# Fitting an antibody to a DUF1830 domain

Burying a charged group costs it its water, so a binder must offer a partner in return. The site on this bacterial DUF1830 domain-containing protein posed that problem for an antibody Fv: acidic side chains lay among arginines, tyrosines and aliphatic residues, mostly on strands and loops.

Target: MLKFNLETSFVVCINNQEYQASLEVRKIYQIIPDSRAAEHQFIRVIDESGEDYLYPVAYFVPIELPKAVEVIFA

Starting antibody: VH: QVQLQESGPGLVKPSETLSLTCTVSGYSTSSLYSDNWIRQPFGKGLEWMGYISFLGTTSFNPSLKNRVTISRDTSKNQFSLKLSSVTAADTAVYYCARRDIKENKDYWGQGTTVTVSS VL: DIQMTQSPSSLSASVGDRVTITCRASQDRINSINWYQQKPGKAPKLLIYYIDTLQSGVPSRFSGSGSGTDYTFTISSLQPEDIATYFCQQKDRGLRTFGGGTKLEIK

Predicted structure:
């Protein structure tokens, strides 16, 4: 299973309960490493608003993207 | 160090459109940011007006939603505010600010006073 | 819609005093409260983000705390240079809301 690191990482949203306005299930999101959030079972996600917010880590699965896809998120 | 500077007319007539531009200069280590407009009437508190994010997504204060437009020109490293149908109540100091999402740092312009008067 | 109720609106204290400012948020957020300092004639400066994390370069006499809807900003020992207006800010998805501000004066 891929793990989060300090470099740019990507996740797939698998649950958006309580967050339907800011997350779409099956969509890929970029995250910002945040060790304080990780201590509380959260990850910091750049959501549909274009800003970062904390979401339950269980709502996401890490994903490794091909380079051609990664550049779209740059 | 990132620097922001507001520019635009200091005097606007009632019912017209207030238009300001913020120029961002200096070194930045992040491409993850949101660009905000905040205003402050003299002697009053701060009112967030809206932002445009690095993705081009905008959001606006609901109390101003029908009157505010925020846009950007990334080739000039600028973002702009338009506020339509102004009244004397729109007289304020207007600040532009960039939030660096990665570093959690804010960079603010010095503010520019806009007066709405006949 | 998010609302922030900040109190008190003004406060007078002596050098060395412990100063406490509170904000009540309309909704519970785990990391949505920031604190800003605005000195006379200057732009606001971010002091504390994510409830209790000090921005780099901010003296340790400043602190933040709180949970649920109730949040507190504290200056443990007031200094003359702390004369300013302080604002809390709640950040919600796509929105930002400032509290009404607390003007702090040295008596």
């Amino acid at each position: 299973m891929l793990k989060f690191n300090l470099e740019t990482s990507f996740v797939v949203c698998i649950n958006n309960q309580e967050y339907q306005a800011s997350l779409e299930v099956r969509k890929i999101y970029q995250i910002i490493p945040d060790s304080r959030a990780a201590e509380h079972q959260f990850i910091r996600v750049i959501d549909e608003s274009g800003e970062d917010y904390l979401y339950p880590v269980a709502y996401f699965v890490p994903i490794e993207l091909p380079k051609a896809v990664e550049v779209i998120f740059a | 160090q990132v620097q922001l500077q507001e520019s635009g007319p200091g005097l606007v007539k009632p019912s017209e459109t207030l238009s300001l531009t913020c120029t961002v200069s200096g070194y930045s280590t992040s491409s993850l940011y949101s660009d905000n407009w905040i205003r402050q009437p003299f002697g009053k508190g701060l009112e967030w007006m809206g932002y445009i994010s690095f993705l081009g997504t905008t959001s606006f204060n609901p109390s101003l939603k029908n009157r505010v437009t925020i846009s950007r020109d990334t080739s000039k490293n600028q973002f702009s505010l338009k506020l339509s149908s102004v009244t004397a109540a729109d007289t304020a100091v207007y600040y532009c600010a960039r939030r660096d999402i990665k570093e959690n740092k804010d960079y603010w312009g010095q503010g520019t006073t806009v007066t709405v008067s006949s | 819609d998010i609302q922030m109720t900040q109190s008190p609106s003004s406060l007078s204290a002596s050098v060395g005093d412990r100063v406490t400012i509170t904000c009540r948020a309309s909704q519970d957020r785990i990391n949505s409260i920031n604190w800003y300092q605005q000195k006379p004639g200057k732009a606001p400066k971010l002091l504390i983000y994510y409830i209790d994390t000090l921005q780099s370069g901010v003296p340790s006499r400043f602190s933040g705390s709180g949970s649920g809807t109730d949040y507190t900003f504290t200056i443990s020992s007031l200094q003359p240079e702390d004369i300013a207006t302080y604002f809390c800010q709640q950040k919600d998805r796509g929105l930002r809301t400032f509290g009404g501000g607390t003007k702090l004066e040295i008596k």

All structures and effects were computed, and none was confirmed by experiment. H: and L: mark the antibody's heavy and light chains, each numbered sequentially, while unprefixed residues belong to the target. Each step was compared with the parent sequence, the best design so far, which only a predicted improvement replaced.

## Around E51 and D52

Step 1 made H:L55W + L:Y50Q, and of the two designs, the parent sequence was the better predicted binder. Tryptophan lay against G50 as leucine had. Glutamine still rested on R44 but lacked the tyrosine's hydrogen bonds to R44 and D52, and H:R99 lost its salt bridge to D52. These polar losses were the likelier cause.

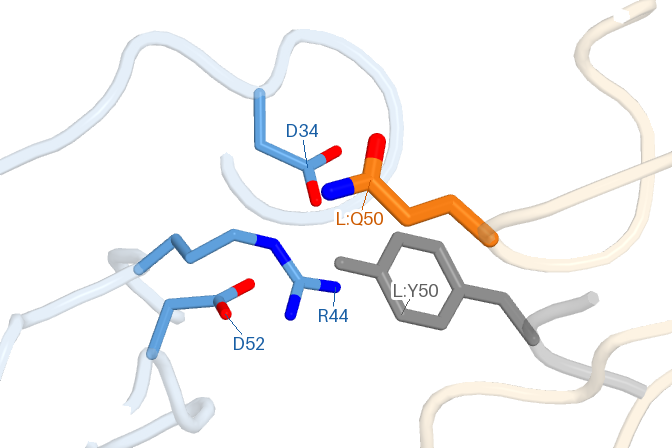
L:Y50Q near D34, R44 and D52, with the old side chain gray, the new one orange and target residues blue. Throughout, dashed lines are the polar contacts of just the one model drawn; a bond that most other predictions lack is treated as absent in the text.

Once H:Y51W + L:D92A was introduced in step 2, the antibody was expected to bind about as before. Tryptophan still covered E51, and the tyrosine's hydrogen bond to the S49 backbone gave way to bonds from H:S53 and H:T57, perhaps compensating. Position L:92 lost its backbone hydrogen bond to Y53.

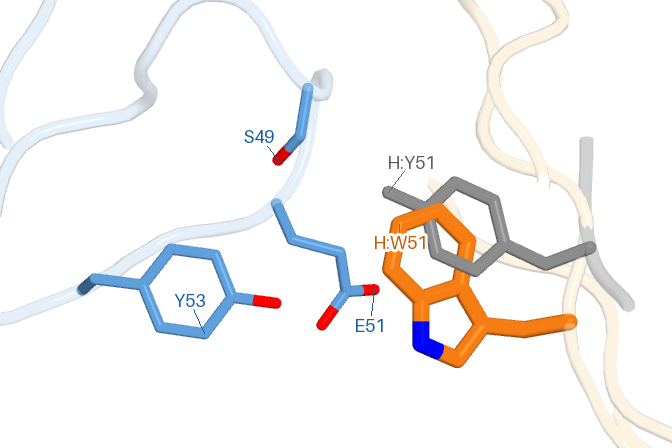
H:Y51W beside S49, E51 and Y53.

With H:Y51D + L:D92E + L:G94I in step 3, the modelled grip held roughly steady. Aspartate brought a like charge near E51, and both light-chain positions lost backbone hydrogen bonds to Y53. New contacts, including H:S31 with the A74 backbone and H:I101 with I46, may have offset this.

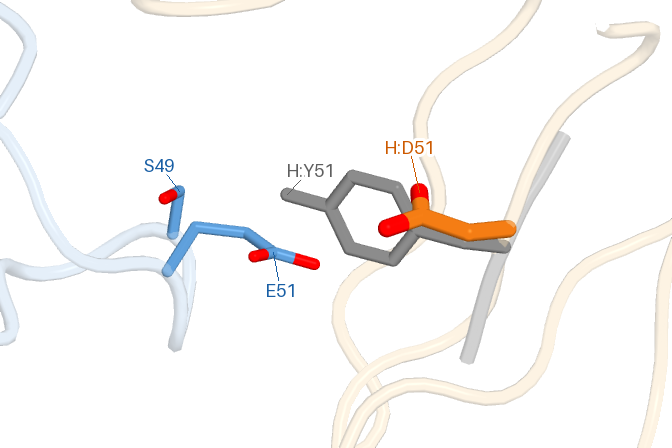
H:Y51D beside S49 and E51.

Step 4 tried H:R99K + H:N104T + L:Y50V, and the prediction favored the parent sequence. Lysine did not keep the arginine's salt bridge to D52, and valine, short and without a hydroxyl, only grazed R44. Position H:104 made no lasting contact either way, so the loss of partners for D52 offered a plausible explanation.

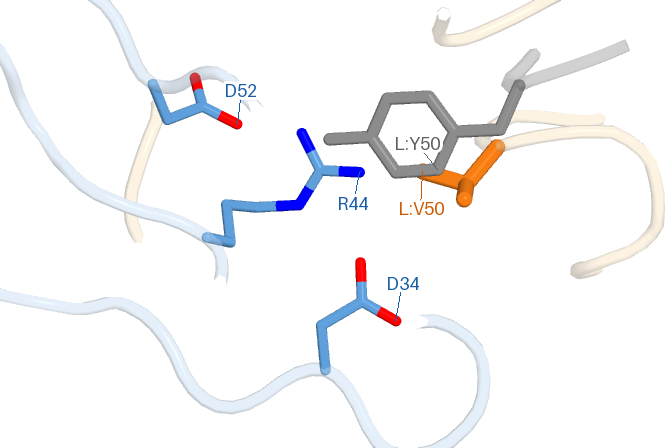
L:Y50V with D34, R44 and D52.

After H:R99W + L:I30P + L:N31V in step 5, predicted binding was much the same. Tryptophan gave up the D52 salt bridge and valine stayed clear of the target, but proline gained packing on F42 and L54. The bridge was apparently dispensable here, or repaid by that packing.

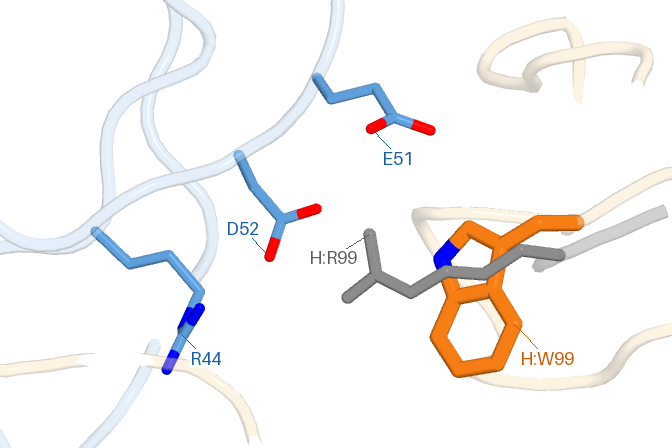
H:R99W near R44, E51 and D52.

## The S49 turn and its flanking strands

With H:T57V alone in step 6, the predicted hold tightened, and the variant became the parent sequence. Valine resembles threonine with a methyl in place of the hydroxyl, and it packed on S49 likewise, possibly at a lower cost in shed water. Nearby, H:S53 replaced H:Y51 in bonding to the S49 backbone, H:S31 reached A74, and H:I101 displaced H:L32 as the partner of I46.

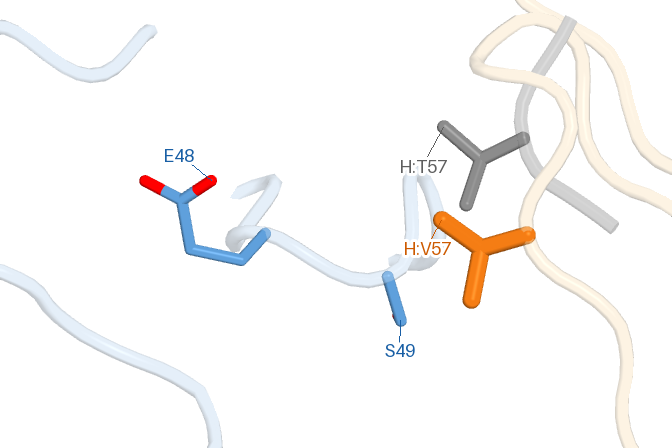
H:T57V next to E48 and S49.

Step 7 made H:L32I + L:N31S, and this variant was the better predicted binder, so it was carried forward. Isoleucine packed on I46, which leucine had come merely to brush. Serine kept the backbone hydrogen bond to R44, nestled against Y53 and bonded to the L54 backbone. H:K102 also reached Q30, although H:R99 lost its salt bridges. Either swap could have supplied the gain.

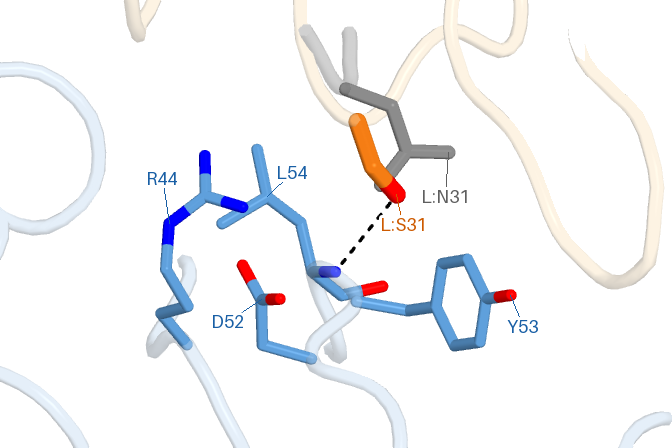
L:N31S among R44, D52, Y53 and L54.

Once step 8 introduced H:I32L + L:S31F + L:D92H, the antibody was predicted to bind far more loosely. The restored leucine slipped from I46, and phenylalanine kept none of the serine's contacts, probably being too bulky for that spot. Histidine, like aspartate, hardly met Y53.

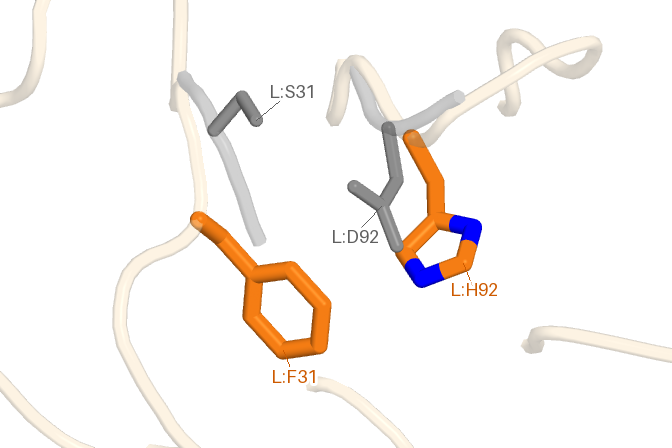
L:S31F and L:D92H, with the old binder laid onto the new pose and no target residue close enough to draw.

## The strand from G50 to Y55

With H:S28F + H:E103K + L:K91R in step 9, the computed hold tightened, giving a new parent sequence. Lysine at L:91 had bridged to D52, whereas arginine's broad guanidinium group spanned E51 as well, despite lying near the positive R44. H:R99 regained its bridges to those acids. Neither heavy-chain swap made steady contact, though H:E103K may have helped through overall charge, so the credit could not be assigned.

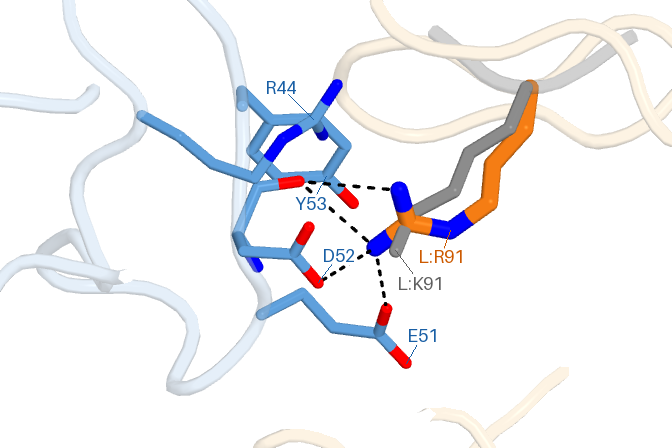
L:K91R with R44, E51, D52 and Y53.

Step 10 tested H:Y51F + L:S31G, and the parent sequence was the stronger binder in the model. Phenylalanine covered E51 as tyrosine had, but glycine lost the serine's hydrogen bonds and its packing on Y53. This suggested that L:31 could be too small as well as too large.

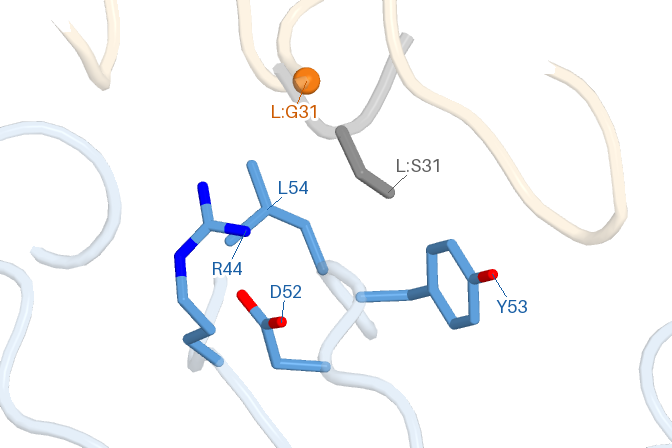
L:S31G beside R44, D52, Y53 and L54.

After H:S34D + H:F54L + L:Y50F in step 11, expected binding was far weaker. Aspartate replaced a hydrogen bond to E51 with a like charge, and leucine lost contact with G50. Phenylalanine still packed on R44 but had no hydroxyl for D52. Poorer partners for both acids probably contributed.

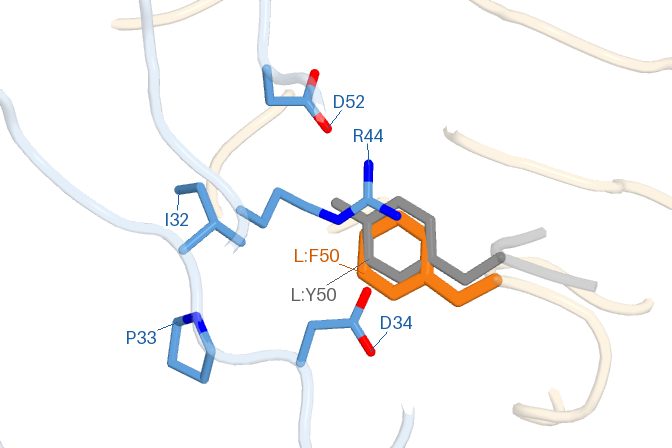
L:Y50F amid I32, P33, D34, R44 and D52.

With L:D92L alone in step 12, the predicted hold loosened. Both residues only skimmed Y53 and nothing else shifted, so the contacts did not explain the loss.

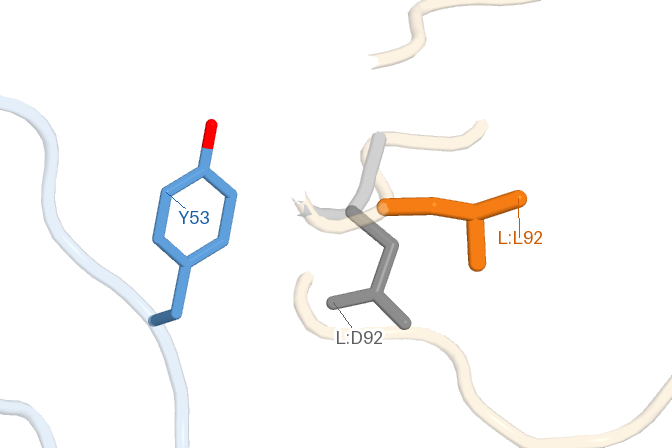
L:D92L near Y53.

Step 13 made H:F54N, and neither design was clearly the better predicted binder. Asparagine largely gave up the ring's packing on G50, which therefore seemed to matter little. By inference, H:F54L was unlikely to have driven the loss in step 11.

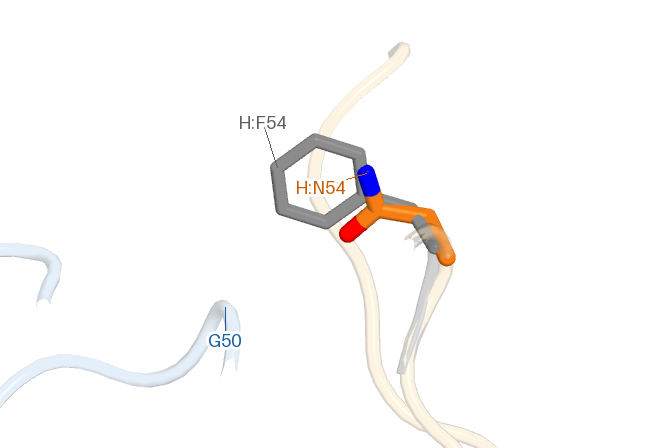
H:F54N near G50.

Once H:R99K + H:I101L + L:R93K was in place in step 14, modelled binding loosened sharply. Lysine at H:99 bridged to neither acid, and leucine kept E51 but left I46 and D52. At L:93, arginine had lain across Y19, Y53 and Y55, hydrogen bonding to Y55 and the L54 backbone, whereas lysine retained only Y19. The charges were unchanged, which pointed to shape and hydrogen bonding.

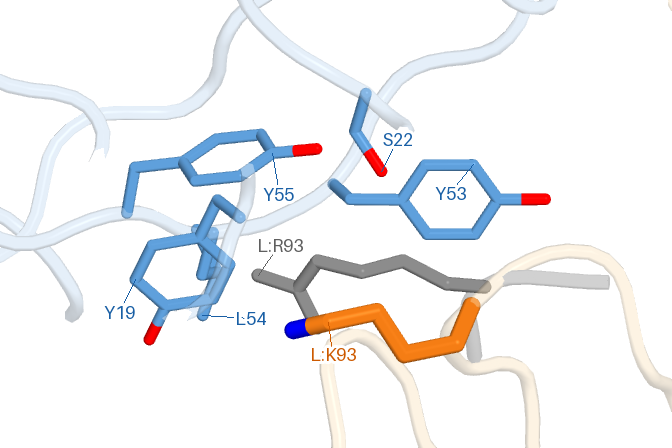
L:R93K with Y19, S22, Y53, L54 and Y55.

## The rim of the site

With H:S31Y + H:S53L in step 15, the predicted hold was far looser, and the complex could not be placed with confidence. The serines had hydrogen bonded to the backbone at A74 and S49. Larger residues may have crowded these close approaches, but the uncertain structure could not show it.

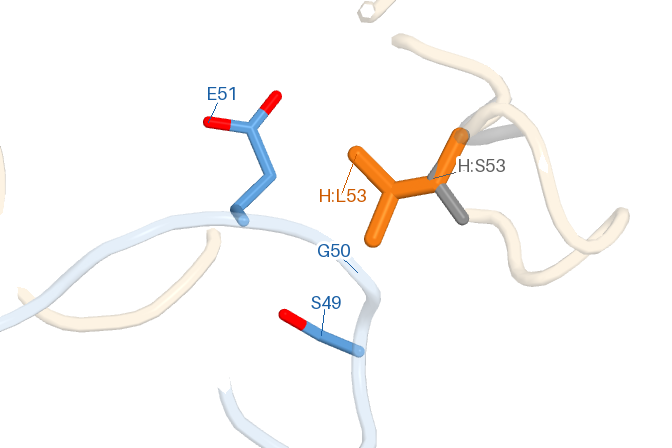
H:S53L near S49, G50 and E51, with the variant laid onto the earlier design's pose.

Step 16 made H:Y51L + H:I101F, and the parent sequence was by far the better predicted binder. Leucine still packed on E51. Phenylalanine met I32 instead of I46, while H:R99 lost its salt bridges and H:S31 its bond to A74. The ring may have disturbed its neighbors, though the swaps were not separated.

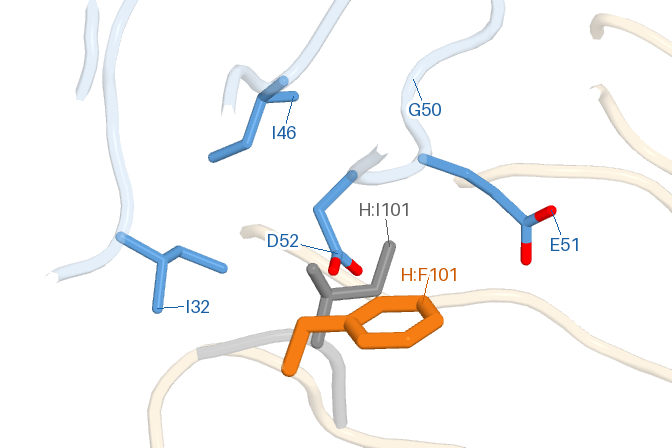
H:I101F among I32, I46, G50, E51 and D52.

After L:R29I in step 17, the antibody was expected to bind about as before. Arginine had scarcely reached Y19, and isoleucine made no steady contact. L:S31 lost its contacts while L:I30 gained packing on A37 and H40, perhaps an even trade.

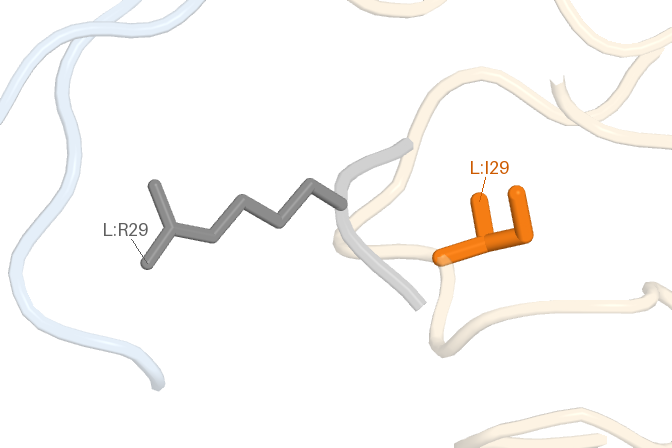
L:R29I, with the old binder laid onto the new pose and no target residue close enough to draw.

## What the target wants

The best design came from step 9 and carried H:S28F + H:L32I + H:T57V + H:E103K + L:N31S + L:K91R. It was predicted to bind far better than the starting antibody, with a confidently modelled interface.

Final antibody: VH: QVQLQESGPGLVKPSETLSLTCTVSGYFTSSIYSDNWIRQPFGKGLEWMGYISFLGVTSFNPSLKNRVTISRDTSKNQFSLKLSSVTAADTAVYYCARRDIKKNKDYWGQGTTVTVSS VL: DIQMTQSPSSLSASVGDRVTITCRASQDRISSINWYQQKPGKAPKLLIYYIDTLQSGVPSRFSGSGSGTDYTFTISSLQPEDIATYFCQQRDRGLRTFGGGTKLEIK

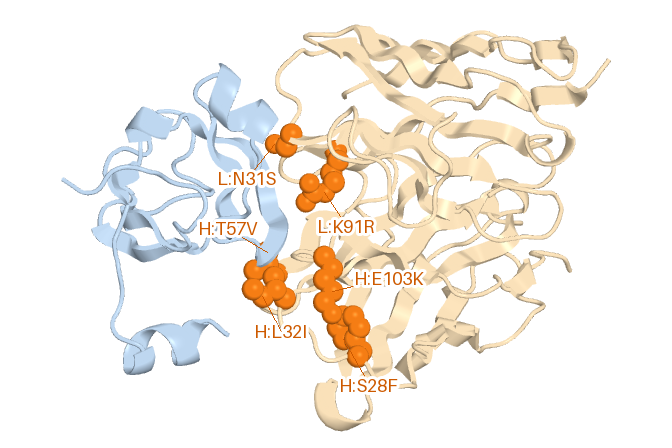
The final complex, with the target pale blue, the binder pale orange and side chains that differ from the start as orange spheres.

The predictions favored surrounding E51 and D52 with arginines at L:91, L:96 and H:99, supported by hydroxyls from H:S34 and L:Y50. Arginine also suited the tyrosine patch at L:93, and L:D52 paired with R36. Isoleucines at H:32 and H:101 covered I46, valine at H:57 suited S49, and serines at H:31, H:53 and L:31 fitted close to the target's backbone. Positions H:54 and L:29 were tolerant.

The predictions argued against leucine at L:92 and, less directly, against lysine at H:99 or L:93, loss of L:Y50, an acid at H:34, and bulk at H:101 or the backbone-facing serines. Most of these preferences came from combined swaps, and only the gain from H:T57V and the loss from L:D92L were shown in isolation.